# Fitting a minibinder to a bacterial rRNA maturation factor

A tyrosine sits on a helix of this bacterial rRNA maturation factor, beside a strip of beta sheet edged with acidic residues. An 87-residue minibinder lays its fourth helix along that surface. All structures and outcomes here are computed, so the verdicts reflect predictions rather than measured affinities.

The target: MIKVNVYKQSNYPIKATKIKAVVQLVLEKNGIMSDSTVEVALVGRKKIAELAMSYLGESEQVAGEHPVLAFPDSEIDQPFIYQPGHDLYLGEIIIGYPKAVETANTSGKLVEQVVLELAEHGALHLAGIHHD

The starting binder: NRLSAEDLEELRRYARRASGRSFREAFPTKEDYEEFLSFVRRLARGGNERARALLEGLSRFPFGNKIDQPLMIILIRKFLREMLREQ

A model of the two together, with the target as the first chain:
Amino acid sequence: MIKVNVYKQSNYPIKATKIKAVVQLVLEKNGIMSDSTVEVALVGRKKIAELAMSYLGESEQVAGEHPVLAFPDSEIDQPFIYQPGHDLYLGEIIIGYPKAVETANTSGKLVEQVVLELAEHGALHLAGIHHD
Amino acid sequence: NRLSAEDLEELRRYARRASGRSFREAFPTKEDYEEFLSFVRRLARGGNERARALLEGLSRFPFGNKIDQPLMIILIRKFLREMLREQ
Repeated sequence: MIKVNVYKQSNYPIKATKIKAVVQLVLEKNGIMSDSTVEVALVGRKKIAELAMSYLGESEQVAGEHPVLAFPDSEIDQPFIYQPGHDLYLGEIIIGYPKAVETANTSGKLVEQVVLELAEHGALHLAGIHHD
Repeated sequence: NRLSAEDLEELRRYARRASGRSFREAFPTKEDYEEFLSFVRRLARGGNERARALLEGLSRFPFGNKIDQPLMIILIRKFLREMLREQ
């Protein structure tokens, strides 16, 4: 069972159940079938900028413009150690909600549609899938 | 940037705790997190640049706000990974 924990910085009008379903489907279709956990956070421009400045070393000017960042757990250079009774932790997906709104406005899509597309993109990164 | 044998072992223990776990799983109580910060602060006082950078980054995400937990563990894992690679 894939558990998707969804956190929202504000009362964003996006159904968490739809985000969970999209992330679960993507991971299952890409070989993640065992008990697993993923965390998804919908945040404002300041929080994603602070993360990108600290993690990527980006300037303030670009750090807040990320629509989505994904952080697979495998980025720690340690052997995988199975722990009975614990879910496999896959990592984190961080979605910049204001950037999703901007994208929706310019593309003529609903904000929820854009957020689900970003969640799908983040889930592909956690599964190790890259699109050229 | 070389750590004493004791500090290196403590670093390895934290790396094992943070691997494969969410922030809440790695730091279930405020005391657990404060103990980690105390370790990082000791390294920073000793001149470790990565420890100073982590403290600066974490200062933007106060403990107790659940929305910050995924962001905090991302930064902590980066610190642990990079510190281990330098040893």

The binder's Ile74 nestles among the target's Leu51, Tyr55, Phe71, Glu92 and Ile94, with binder Ile67, Leu71 and Leu75 packing nearby. Each trial applies several mutations to the current lead, initially this starting design. Mutated positions always belong to the binder.

## The loops and the sheet

Trial 1 introduces alanine 18 to asparagine, glycine 20 to threonine, arginine 21 to isoleucine and glycine 57 to leucine, and predicted binding declines sharply. No reliable pose emerges. Gly20 had made a backbone hydrogen bond to target Asp73, and threonine may suit that loop poorly.

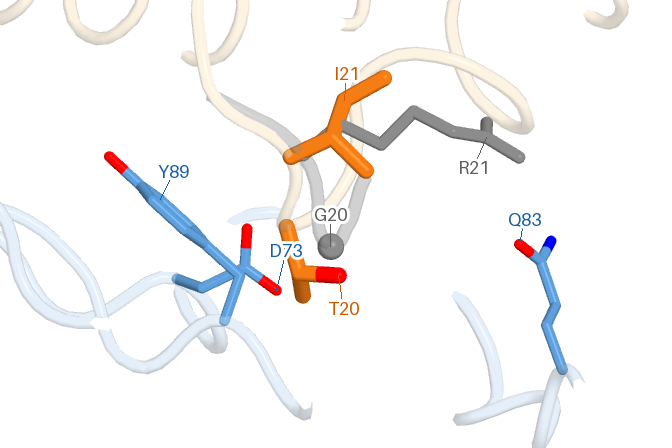
Glycine 20 to threonine and arginine 21 to isoleucine, overlaid on the earlier pose near Asp73, Gln83 and Tyr89, with old side chains gray, new ones orange and target residues blue. In every panel, a dashed line is a polar contact in that particular model; the text counts only contacts that most of the models share.

Trial 2 sets alanine 15 to valine, arginine 60 to lysine and proline 70 to isoleucine against the current lead: predicted binding is stronger. Pro70 packed only against target Tyr7, whereas isoleucine also reaches Glu39 and Glu92, plausibly covering the sheet better. Lys60 keeps the contact with target Glu50, and binder Lys66 gains a salt bridge to Glu39. All three mutations carry forward.

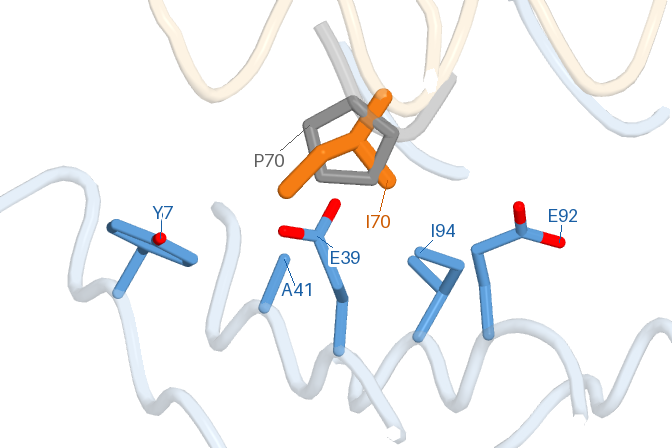
Proline 70 to isoleucine beside target Tyr7, Glu39 and Glu92.

Trial 3, with arginine 16 to tyrosine, alanine 18 to glutamate, isoleucine 73 to leucine and leucine 84 to glutamine, is classed as neutral for predicted affinity. Tyr16 gains a backbone hydrogen bond to target Gln83 and Leu73 meets target Tyr89, but Glu18 brings negative charge near target Asp73. These effects may cancel, and the lead stays.

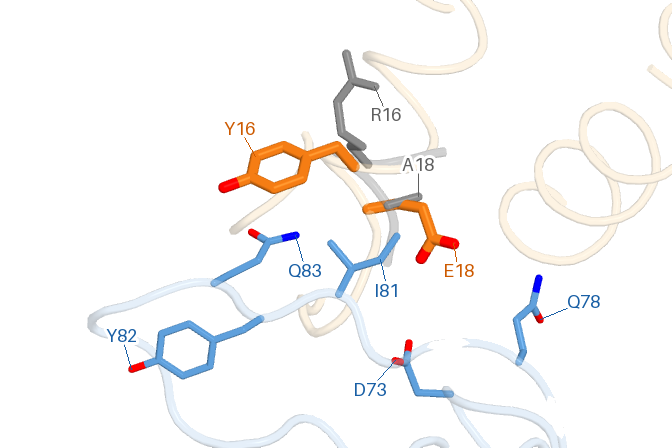
Arginine 16 to tyrosine and alanine 18 to glutamate near target Asp73 and Gln83.

## Around the target's Tyr7

In trial 4, with arginine 21 to serine, glutamate 25 to glutamine, glutamate 49 to arginine and lysine 66 to proline, modelled engagement likely remains steady. Pro66 still touches target Tyr7 but cannot pair with Glu39, and Ser21 gives up a hydrogen bond to target Gln83. Neither bond seems essential, and the lead is unchanged.

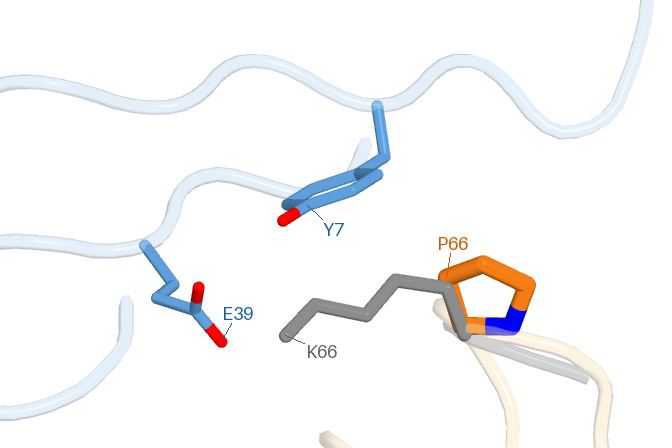
Lysine 66 to proline beside target Tyr7 and Glu39.

In trial 5, arginine 16 to valine, glutamate 25 to lysine, isoleucine 67 to valine and leucine 75 to tyrosine appear to leave the modelled binder worse at binding. The shorter Val67 no longer reaches target Val43. Tyr75 adds hydrogen bonds to target Glu50 and Ser54 but loses Tyr55, so polar gains may not repay lost packing.

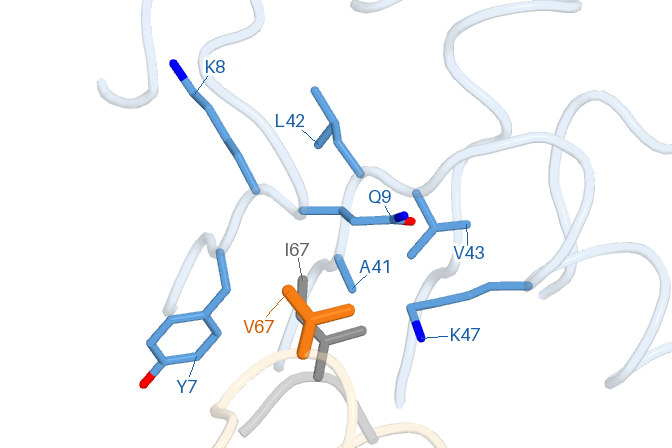
Isoleucine 67 to valine near target Tyr7, Lys8, Gln9 and Val43.

Trial 6 carries serine 19 to proline, glycine 57 to histidine, aspartate 68 to proline and isoleucine 70 to tyrosine, and computationally it binds far less favorably than the current lead. Its placement is uncertain. Proline cannot keep Asp68's salt bridge to target Lys47, and tyrosine may be too large for Ile70's spot.

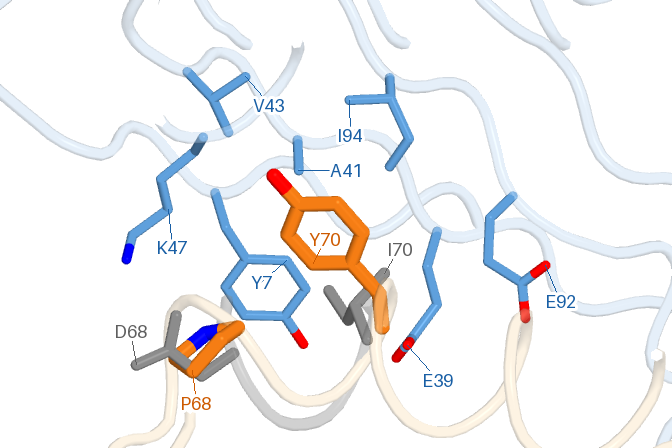
Isoleucine 70 to tyrosine and aspartate 68 to proline, overlaid on the earlier pose near target Tyr7, Glu39 and Lys47.

## Along the binder's fourth helix

When trial 7 introduces arginine 21 to methionine, phenylalanine 61 to glutamate, lysine 66 to tyrosine and leucine 75 to isoleucine, predicted binding declines. Leu75 rested on target Leu51, Ser54 and Tyr55, while isoleucine, branching closer to the backbone, only grazes the first two. Glu61 also loses phenylalanine's contact with target Glu50, perhaps through repulsion.

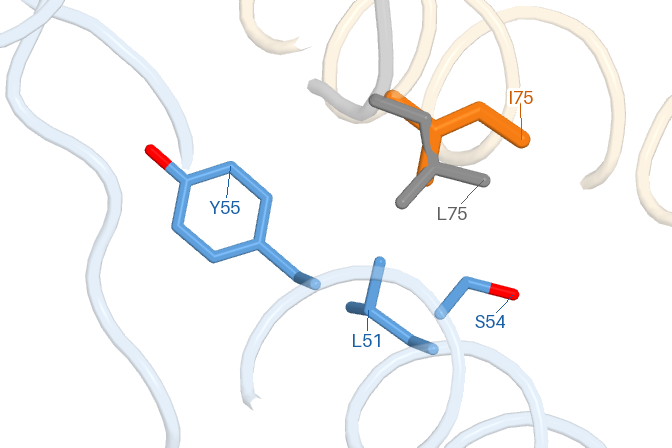
Leucine 75 to isoleucine facing target Leu51, Ser54 and Tyr55.

Trial 8 tests arginine 21 to glutamate, lysine 66 to arginine and leucine 71 to asparagine against the current lead: predicted binding is much weaker. The model finds no convincing pose. Leu71 had packed against target Lys47 and Ile94, a greasy setting that probably suits asparagine badly.

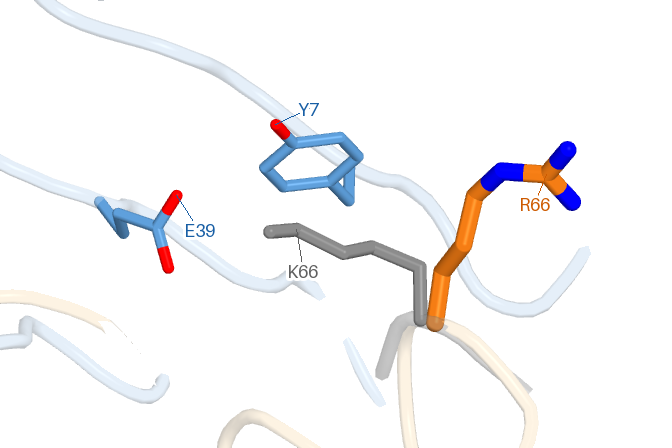
Lysine 66 to arginine, overlaid on the earlier pose beside target Tyr7 and Glu39.

Trial 9, with arginine 21 to tryptophan, isoleucine 67 to glycine, isoleucine 74 to leucine and arginine 77 to tyrosine, is classed as strongly reducing predicted affinity. No dependable complex forms in the model. Glycine removes Ile67's packing, and tyrosine cannot replace Arg77's salt bridges to target Asp73 and Glu92, so the subtler swap at 74 cannot be judged alone.

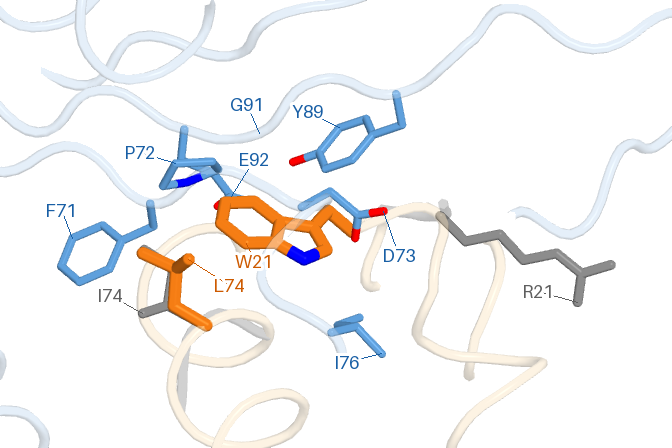
Isoleucine 74 to leucine and arginine 21 to tryptophan, overlaid on the earlier pose near target Phe71, Asp73 and Tyr89.

In trial 10, with serine 22 to methionine, isoleucine 70 to glutamine and lysine 78 to methionine, modelled engagement likely fades a great deal. Gln70 hydrogen-bonds to target Glu39 but leaves Glu92. Met22 adds packing on target Glu39 and Tyr89, and Met78 keeps Tyr55. The contacts do not explain so large a drop.

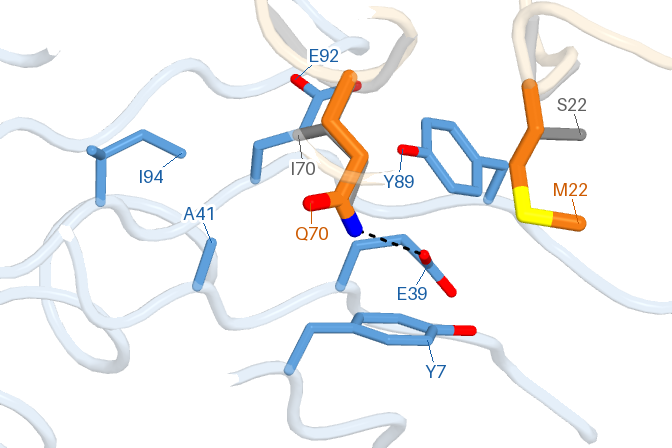
Isoleucine 70 to glutamine and serine 22 to methionine near target Tyr7, Glu39 and Tyr89.

## The patch around the target's Tyr55

In trial 11, arginine 16 to asparagine, aspartate 68 to phenylalanine, isoleucine 74 to valine and lysine 78 to tyrosine appear to leave the modelled binder far worse at binding. Val74 falls short of target Ile94, possibly leaving a gap. Phe68 trades the salt bridge with target Lys47 for packing, and binder Arg81 loses its bonds to target Tyr55 and Glu75.

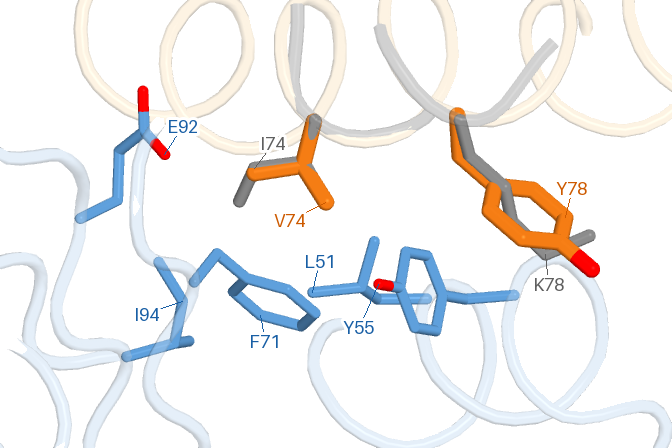
Isoleucine 74 to valine and lysine 78 to tyrosine near target Leu51, Tyr55 and Ile94.

Trial 12 carries lysine 60 to glycine, leucine 71 to tryptophan, isoleucine 74 to arginine and arginine 85 to aspartate, and computationally it binds far less favorably than the current lead. No trustworthy pose appears. Tryptophan and arginine plausibly bring too much bulk, and a buried charge, where Leu71 and Ile74 met target Ile94.

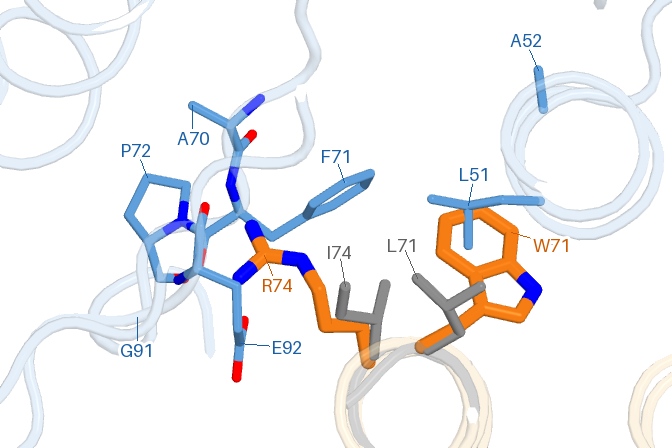
Isoleucine 74 to arginine and leucine 71 to tryptophan, overlaid on the earlier pose near target Leu51, Phe71 and Glu92.

When trial 13 introduces arginine 16 to isoleucine, arginine 21 to methionine, isoleucine 67 to tryptophan and isoleucine 74 to arginine, predicted binding declines steeply. Again a variant with Arg74 has no settled pose, suggesting that target Glu92 cannot offset charge in this mostly nonpolar patch. Trp67 may also crowd the target's Tyr7.

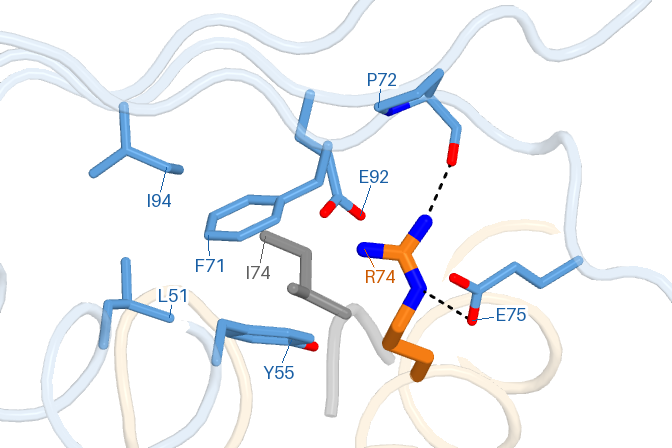
Isoleucine 74 to arginine among target Leu51, Tyr55, Phe71 and Glu92.

Trial 14 sets lysine 66 to histidine, leucine 75 to phenylalanine and arginine 81 to tyrosine against the current lead: predicted binding is much weaker. Phe75 keeps leucine's partners, but Tyr81 abandons the hydrogen bond to target Tyr55 and the salt bridge to Glu75, touching Gln78 instead. Losing positive charge beside that acidic loop may contribute.

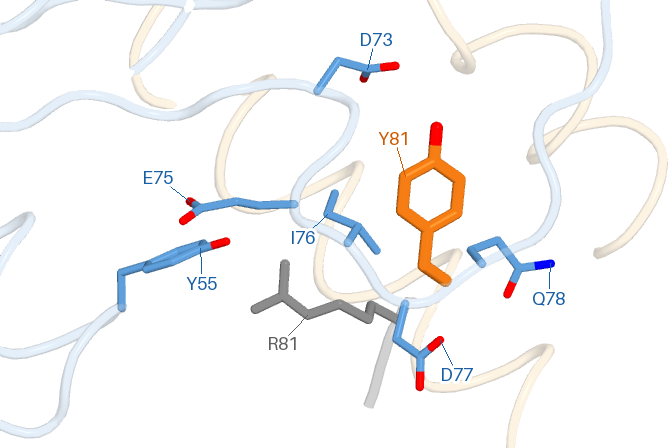
Arginine 81 to tyrosine near target Tyr55, Glu75 and Gln78.

## The loop around the target's Gln83

Trial 15, with serine 19 to valine, arginine 21 to serine, lysine 30 to glutamate and isoleucine 73 to asparagine, is classed as enhancing predicted affinity. Ser19 only brushed target Asp73, whereas Val19 packs against target Ile81 and hydrogen-bonds to Gln83 through the backbone. Ser21 drops its bond to Gln83, but binder Arg16 gains one, while Ser22 and Glu25 meet target Tyr89 and His86. A better-seated loop may explain the gain, and all four mutations carry forward.

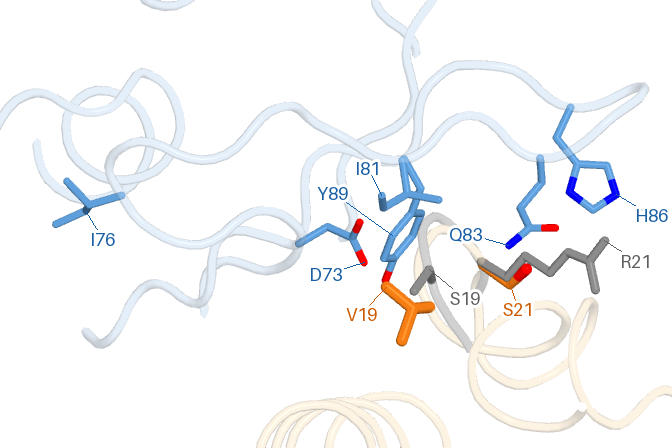
Serine 19 to valine and arginine 21 to serine near target Ile81, Gln83 and Tyr89.

In trial 16, with arginine 17 to valine, glycine 20 to asparagine, glutamate 25 to arginine and leucine 71 to threonine, modelled engagement likely fades. Asn20 loses glycine's backbone bond to target Asp73, and Thr71 touches target Leu51 instead of Lys47 and Ile94. Arg25's new salt bridge to target Asp87 apparently does not compensate.

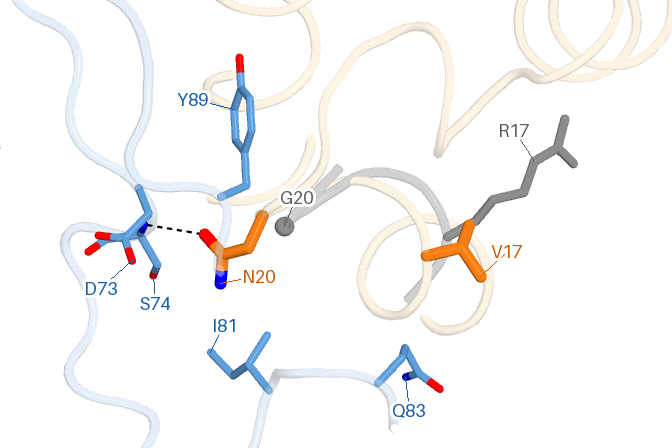
Glycine 20 to asparagine and arginine 17 to valine near target Asp73, Ile81 and Gln83.

## The whole interface

The best design comes from trial 15 and includes trial 2's mutations. It has a confidently modelled interface and is predicted to bind far better than the start.

Its sequence: NRLSAEDLEELRRYVRRAVGSSFREAFPTEEDYEEFLSFVRRLARGGNERARALLEGLSKFPFGNKIDQILMNILIRKFLREMLREQ

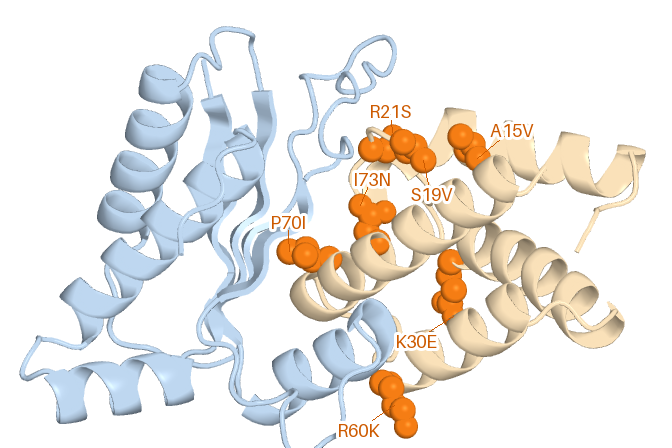
The final complex, with the target pale blue, the binder pale orange and side chains that differ from the start as orange spheres.

Because mutations came in groups, individual preferences remain inferences. The predictions favor a nonpolar face on the binder's fourth helix: Ile67 and Ile70 over the target's Tyr7, with Leu71, Ile74 and Leu75 covering its Ile94, Leu51 and Tyr55. Variants with shorter, bulkier or polar side chains there all fare worse.

Around that face, they favor complementary charges: binder Asp68 opposite target Lys47, and binder Arg77, Arg81 and Arg85 toward target Asp73, Glu75 and Glu92. In the binder's loop, they favor a small hydrophobic residue at 19 and glycine at 20, with backbone bonds to target Gln83 and Asp73. Above all, they argue against burying a charge at 74 or trading snug packing for extra polar contacts.